A nanobody against a thioredoxin domain-containing protein from Hymenobacter

A phenylalanine in a helix was the largest hydrophobic residue at the chosen site on this thioredoxin domain-containing protein from Hymenobacter. Around it lay aliphatic side chains from the helix and neighbouring strands, with serines, histidines and an arginine adding polar character. The binder was a nanobody (VHH). All structures and effects on binding here came from prediction and are presumably sensible estimates, but none was measured.

Target sequence: MPFSQLKPPRQAASTDVLLVLLPPTHGEGIASQLASTNASLDRLQTLLEPAIRILRINEASHPAVVSSFHATELPAFVFLRQGIELWRHQGLPDDEAIAPLLLRKINS

Starting nanobody: EVQLVESGGGLVQPGGSLRLSCTTSTSIFMFFAMGWYRQAPGKQRELVASINDLGRTNYADSMKGRFTISRDNARNTVFLEMNNLTTEDTAVYYCNAARIGSRGYVEEYWGQGTQVTVSS

Structure prediction before any mutation:
Amino acid sequence: MPFSQLKPPRQAASTDVLLVLLPPTHGEGIASQLASTNASLDRLQTLLEPAIRILRINEASHPAVVSSFHATELPAFVFLRQGIELWRHQGLPDDEAIAPLLLRKINS
Amino acid sequence: EVQLVESGGGLVQPGGSLRLSCTTSTSIFMFFAMGWYRQAPGKQRELVASINDLGRTNYADSMKGRFTISRDNARNTVFLEMNNLTTEDTAVYYCNAARIGSRGYVEEYWGQGTQVTVSS
Repeated sequence: MPFSQLKPPRQAASTDVLLVLLPPTHGEGIASQLASTNASLDRLQTLLEPAIRILRINEASHPAVVSSFHATELPAFVFLRQGIELWRHQGLPDDEAIAPLLLRKINS
Repeated sequence: EVQLVESGGGLVQPGGSLRLSCTTSTSIFMFFAMGWYRQAPGKQRELVASINDLGRTNYADSMKGRFTISRDNARNTVFLEMNNLTTEDTAVYYCNAARIGSRGYVEEYWGQGTQVTVSS
């Protein structure tokens, strides 16, 4: 689904954060996948800001923070409101782009 | 402002052991993920070990089995037990505290570092 078909969220709060927990970049395949994911998130960010902040945390840089969320698979996407987790999605979907999936969860 | 004070560094012979300590001034220490990082001359700072607010630990692969991180929330202190040290472990070791703050930013603090020198 192209970004031009995505709608802004209807009920965003000033403390809304989409937290993205990213694996370390090792090997060319992982680096390519992370670059594609980051490009999708960059586009999503232009739709969501200033209402929802996207915060990206790499496990290599902040492993203790990432481990505190107990993710079963990385990358993981955690939606926080006032520091409270409302939902999460772990891993990348096989059959769709990540940005439309995240936007549907944000709007539900 | 949160302050982190490292101690326990020094000179040790290869094969020796050291215990690093990092004490923080904050009453909310229990909510922080804590980590030990090190930086050798001419190299980038690298993770050694981390321990989250629930006590789950993570270690860099090269440190696994030789180093142990632990925390004492009552004393606002995190420790790094280092065993079987080699000259390649020579570095400045830094304490780190981090959490996701209420405004969706990483709230992060660093200590000034403590020197560990492994030399015969």

Residues were numbered sequentially along each chain, without an antibody numbering scheme. At the start, the nanobody's CDR3 placed Ile100 against the target's Leu55, Ile57, Val65 and Phe69. Its CDR1, CDR2 and framework met the target's helix at Pro63, Ala64, Ser67 and Ser68, and CDR2 also reached His70 in the following loop. Every mutation was made in the nanobody, and each design was compared with the reference, meaning the best design up to that point.

Design 1. Leucine in place of Glu108, in CDR3, was expected to reduce affinity. The glutamate had formed a hydrogen bond with the target's His62, which a leucine side chain cannot do, and the mutant could not be placed reliably on the target. Losing that polar partner may have mattered at this stage. Glu108 stayed.

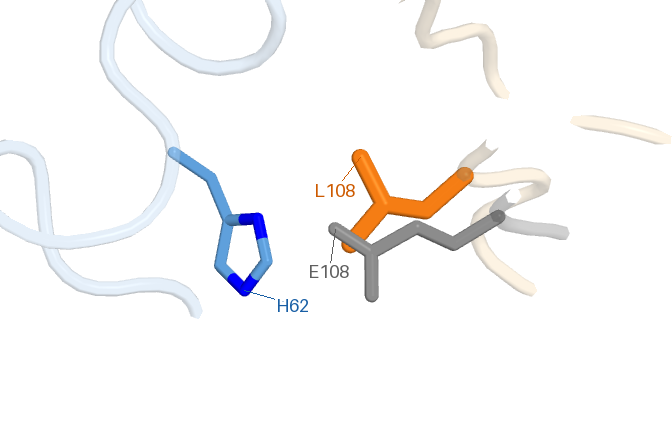
Leucine in place of Glu108 near the target's His62, with the old side chain in gray, the new one in orange and the target's residues in blue. Each close-up shows one of several predicted models, with close polar atoms joined by dashes; a bond that most other predictions lack is treated as absent in the text.

Design 2. With leucine in place of Arg99, also in CDR3, the predicted effect was negative. The arginine had only grazed the target's Val65, yet the model found no dependable binding arrangement without it. So faint a contact did not explain the result, though the arginine may have helped to shape the loop. The mutation was dropped.

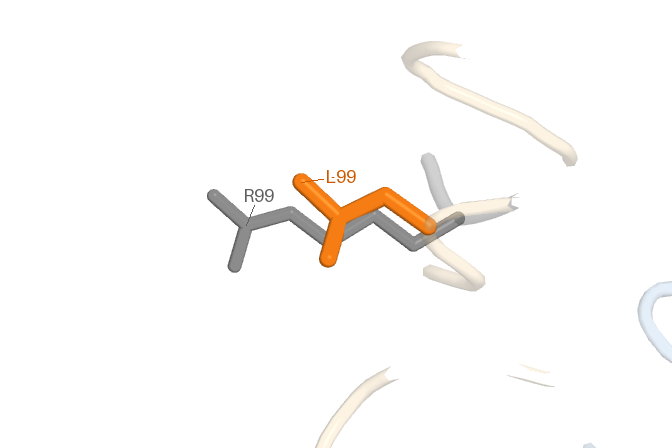
Leucine in place of Arg99, with the variant laid onto the earlier pose and no target residue close enough to be drawn.

Design 3. Isoleucine in place of Arg103 left predicted affinity about the same. This CDR3 arginine had brushed the target's Val17 and Arg53, whereas the isoleucine formed a backbone hydrogen bond with Arg53. Such a bond needs no particular side chain, and the arginine's charge seemed to contribute little. The reference was unchanged.

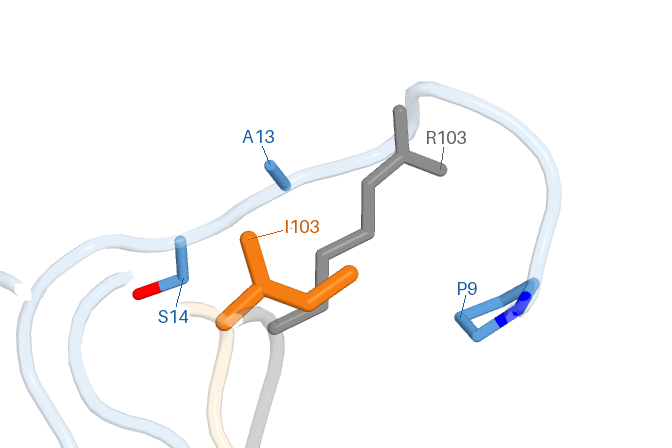
Isoleucine in place of Arg103, with the old binder laid onto the new pose and the target's Pro9, Ala13 and Ser14 drawn.

Design 4. Isoleucine in place of Ala98, at the base of CDR3, was expected to reduce affinity. The alanine had made marginal contact with the target's Val65, and the mutant's position on the target was uncertain. A bulky, branched side chain may have lacked room where a methyl group had fitted. Ala98 was retained.

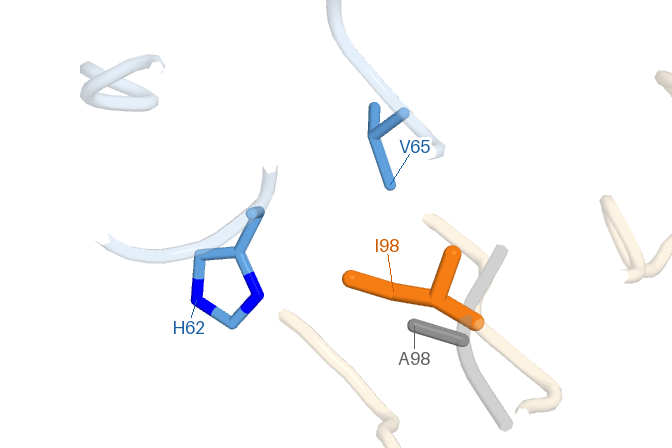
Isoleucine in place of Ala98, with the target's His62 and Val65.

Design 5. Threonine in place of Ala33, in CDR1, was expected to enhance affinity. The alanine had rested against the target's Ala64, and the threonine touched both Ala64 and Ser68. The nanobody also shifted, bringing its framework residues Tyr37 and Leu47 against Ala64. A modestly larger side chain apparently suited the small residues on this face of the helix, although the new seating could have supplied part of the gain. This design became the reference.

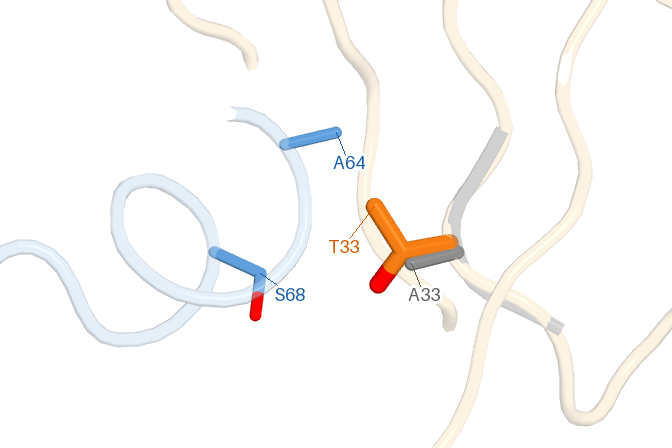
Threonine in place of Ala33, with the old binder laid onto the new pose and the target's Ala64 and Ser68 drawn.

Design 6. Serine in place of Arg56, in CDR2, had an essentially neutral predicted effect. The arginine had lain against the target's His70. The serine kept that contact and added a hydrogen bond to the same histidine, while the pose moved. The new bond may simply have made up for the loss of a long side chain. The mutation was not kept.

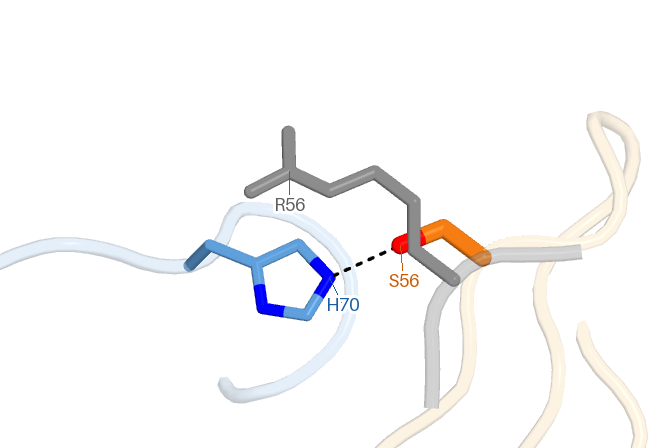
Serine in place of Arg56 beside the target's His70.

Design 7. Little change in affinity was expected from lysine in place of Arg56. Long and positively charged like arginine, the lysine leaned on the target's His70 as before. Elsewhere, the nanobody's Gly104 gained a backbone hydrogen bond with the target's Arg53, to no net advantage. Since serine had served equally well, position 56 seemed to require neither length nor charge. Arg56 remained.

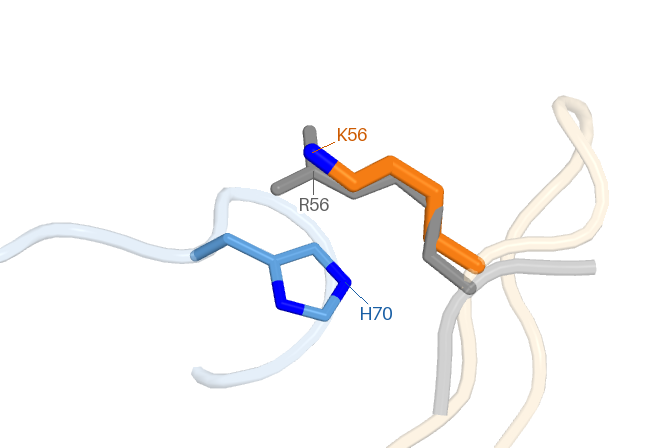
Lysine in place of Arg56 beside the target's His70.

Design 8. The predicted effect of valine in place of Ser102, in CDR3, was positive. The serine had scarcely reached the target's Thr15, while the valine settled against Gln82 in another loop. Further along CDR3, Gly104 gained a backbone hydrogen bond with the target's Arg53, and Tyr105 came to lie against that arginine. Valine's branched, nonpolar side chain probably offered more packing surface and may have steadied the loop. The Gly104 bond alone was an unlikely explanation, having appeared in design 7 without benefit. Val102 was carried forward in the new reference.

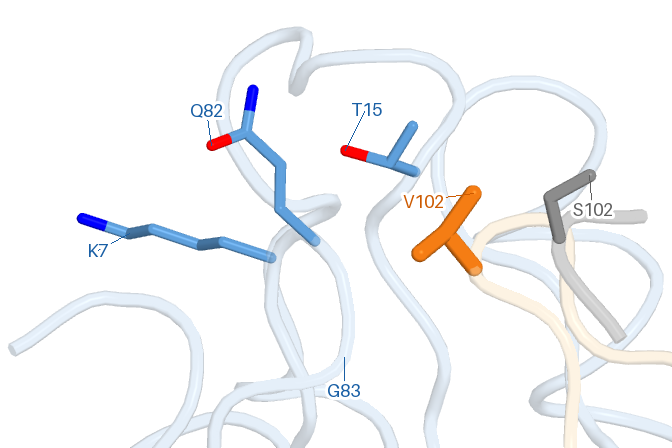
Valine in place of Ser102, with the target's Lys7, Thr15, Gln82 and Gly83.

Design 9. Phenylalanine in place of Tyr105 made no appreciable difference to predicted affinity. Both CDR3 side chains lay against the target's Arg53, a common pairing for an aromatic ring. The tyrosine had been hydrogen-bonded to Arg53 in the starting design but not in the current reference, so removing its hydroxyl presumably cost little. The tyrosine was left in place.

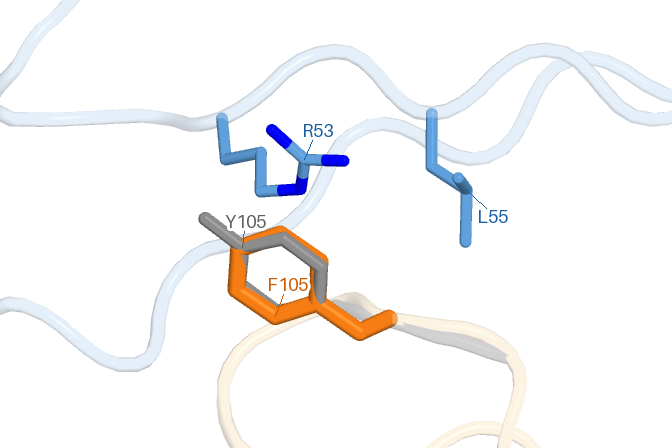
Phenylalanine in place of Tyr105, with the target's Arg53 and Leu55.

Design 10. Leucine in place of Ile100 was expected to reduce affinity sharply. In the reference, this CDR3 isoleucine nestled among the target's Leu19, Leu55, Ile57, Val65 and Phe69. With leucine, no trustworthy pose emerged. The two side chains match in size and are both hydrophobic, but isoleucine branches closer to the backbone, which suggested that this patch selected for shape as well as nonpolar character. Ile100 stayed.

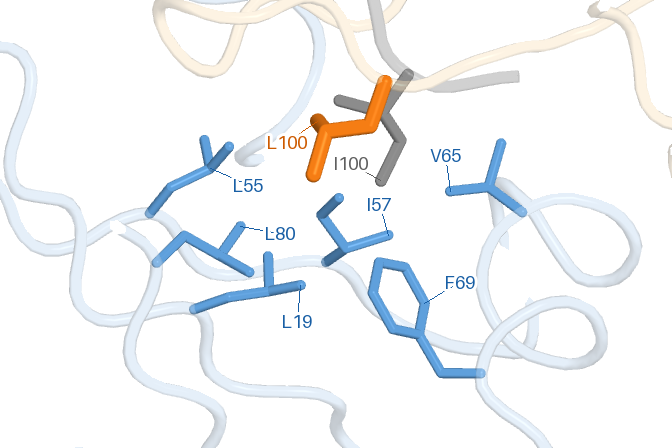
Leucine in place of Ile100, with the target's Leu19, Leu55, Ile57, Val65, Phe69 and Leu80.

Design 11. Serine in place of Arg56, now in a reference carrying Val102, again left predicted affinity roughly level. The serine preserved the arginine's contact with the target's His70 and added a hydrogen bond to it. The repeat supported the view that this position was tolerant, and the reference kept its arginine.

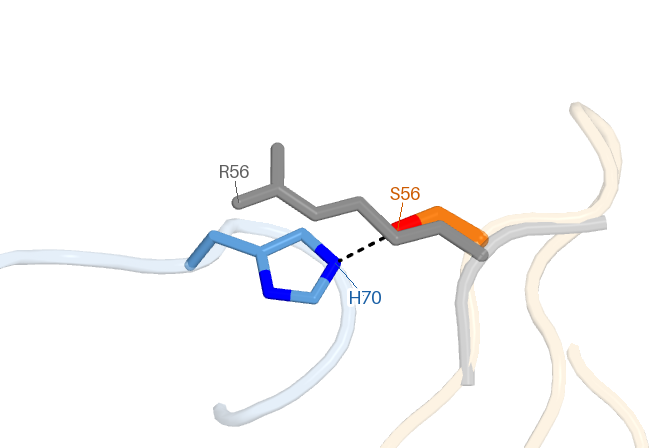
Serine in place of Arg56 in the Val102 background, beside the target's His70.

Design 12. For serine in place of Gly104, in CDR3, the predicted effect was strongly negative. The glycine's backbone hydrogen bond with the target's Arg53 gave way to a glancing contact between the serine and Leu55. As the pose shifted, the nanobody's Ile100 lost the target's Ile57 and Val65, and its Val102 lost Gln82. Glycine permits backbone angles and close approaches that other residues resist, so even a small side chain may have displaced the loop from the hydrophobic patch. The mutation was discarded.

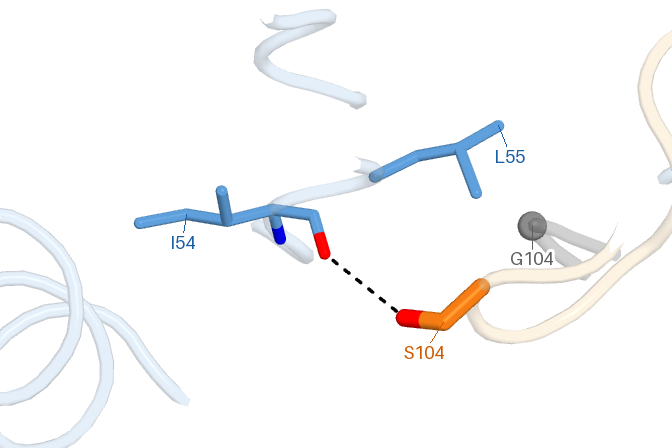
Serine in place of Gly104, with the old binder laid onto the new pose and the target's Ile54 and Leu55 drawn.

Design 13. Threonine in place of Asn58, in CDR2, was expected to enhance affinity. The asparagine had both touched the target's Ser67 and formed a hydrogen bond with it, whereas the threonine kept only the packing. These contacts did not account for the gain. Threonine favours extended backbone conformations and might have supported this stretch of the nanobody better. The design became the reference.

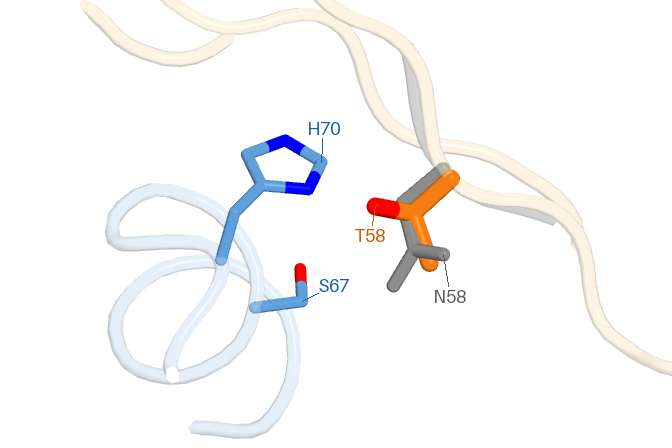
Threonine in place of Asn58, with the target's Ser67 and His70.

Design 14. Leucine in place of Phe31, in CDR1, together with serine in place of Gly101, in CDR3, had a positive predicted effect. Neither position held a consistent contact with the target before or after, so the interface offered no direct explanation. An influence on loop shape was possible, but the mutations were never tested separately and neither could be given the credit. Both entered the reference.

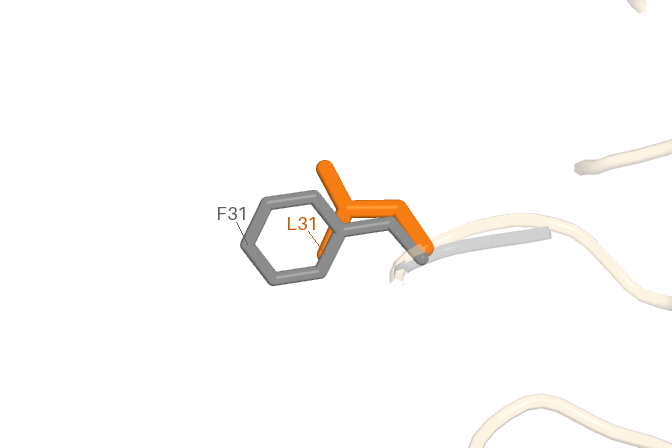
Leucine in place of Phe31, with no target residue close enough to be drawn.

Design 15. Histidine in place of Ser50, in CDR2, combined with arginine in place of Ile100, was expected to reduce affinity greatly. Ser50 had sat against the target's Ala64 and formed a hydrogen bond with Ser67, while Ile100 had occupied the hydrophobic patch around Phe69. The double mutant could not be positioned with any assurance. Arginine would bring a charge into a patch that had not tolerated even leucine, and histidine could have crowded the helix, but their shares of the loss were unknown. Neither was kept.

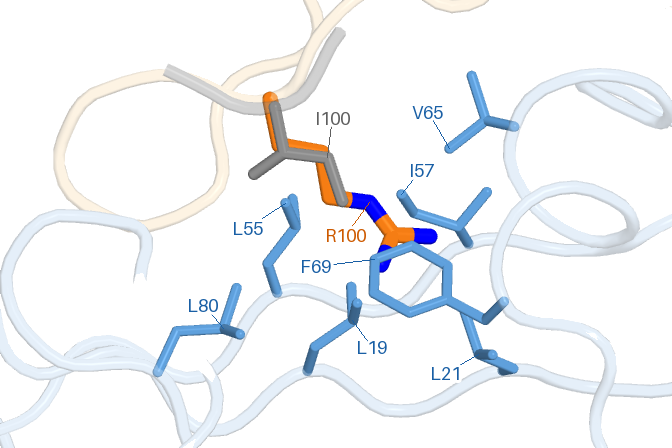
Arginine in place of Ile100, with the variant laid onto the earlier pose and the target's Leu19, Leu21, Leu55, Ile57, Val65, Phe69 and Leu80 drawn.

Design 16. Predicted affinity hardly moved with valine in place of Thr57, in CDR2. The threonine's backbone hydrogen bond with the target's His70 dwindled to a light touch, while the nanobody's Glu108 regained the hydrogen bond with the target's His62 seen at the start. The changes may have offset each other, and valine is close to threonine in shape. The reference stood.

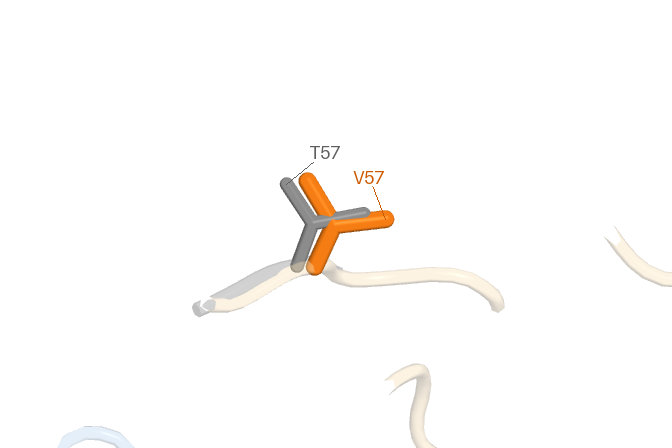
Valine in place of Thr57, with no target residue close enough to be drawn.

The best design overall was design 14, which carried Leu31, Thr33, Thr58, Ser101 and Val102. It was expected to have much higher affinity than the starting nanobody, and its interface was modelled with confidence.

Final nanobody: EVQLVESGGGLVQPGGSLRLSCTTSTSIFMLFTMGWYRQAPGKQRELVASINDLGRTTYADSMKGRFTISRDNARNTVFLEMNNLTTEDTAVYYCNAARISVRGYVEEYWGQGTQVTVSS

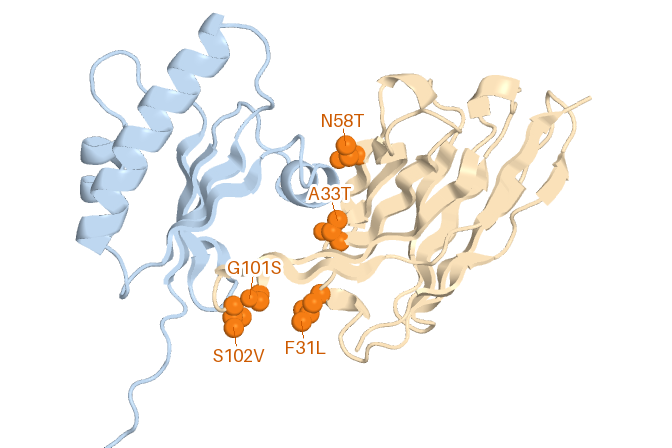
The whole final complex, with the target in pale blue, the nanobody in pale orange and the side chains that differ from the start as orange spheres.

Above all, the predictions favoured isoleucine at nanobody position 100, set against the target's Leu19, Leu55, Ile57, Val65 and Phe69. Around it, they favoured a compact nonpolar valine at 102 for the target's Gln82, and glycine at 104 with its backbone bonded to Arg53. The nanobody's Val106, never varied, covered the target's Ile57 and His62.

Along the target's helix, the predictions favoured small, hydroxyl-bearing side chains: Thr33 against Ala64 and Ser68, and Thr58 against Ser67, with a hydrogen bond to His70 in the final model. The nanobody's Ser50 and Asn52 added hydrogen bonds to the helix, and its framework residues Tyr37 and Leu47 covered the target's Pro63 and Ala64. Leu31 and Ser101 were favoured as a pair, for reasons that stayed unclear.

Nanobody positions 56, 57, 103 and 105 accepted the substitutes tried without predicted gain. The predictions argued most strongly against leucine at 100, serine at 104 and the pairing of histidine at 50 with arginine at 100, and also against isoleucine at 98 and leucine at 99 or 108.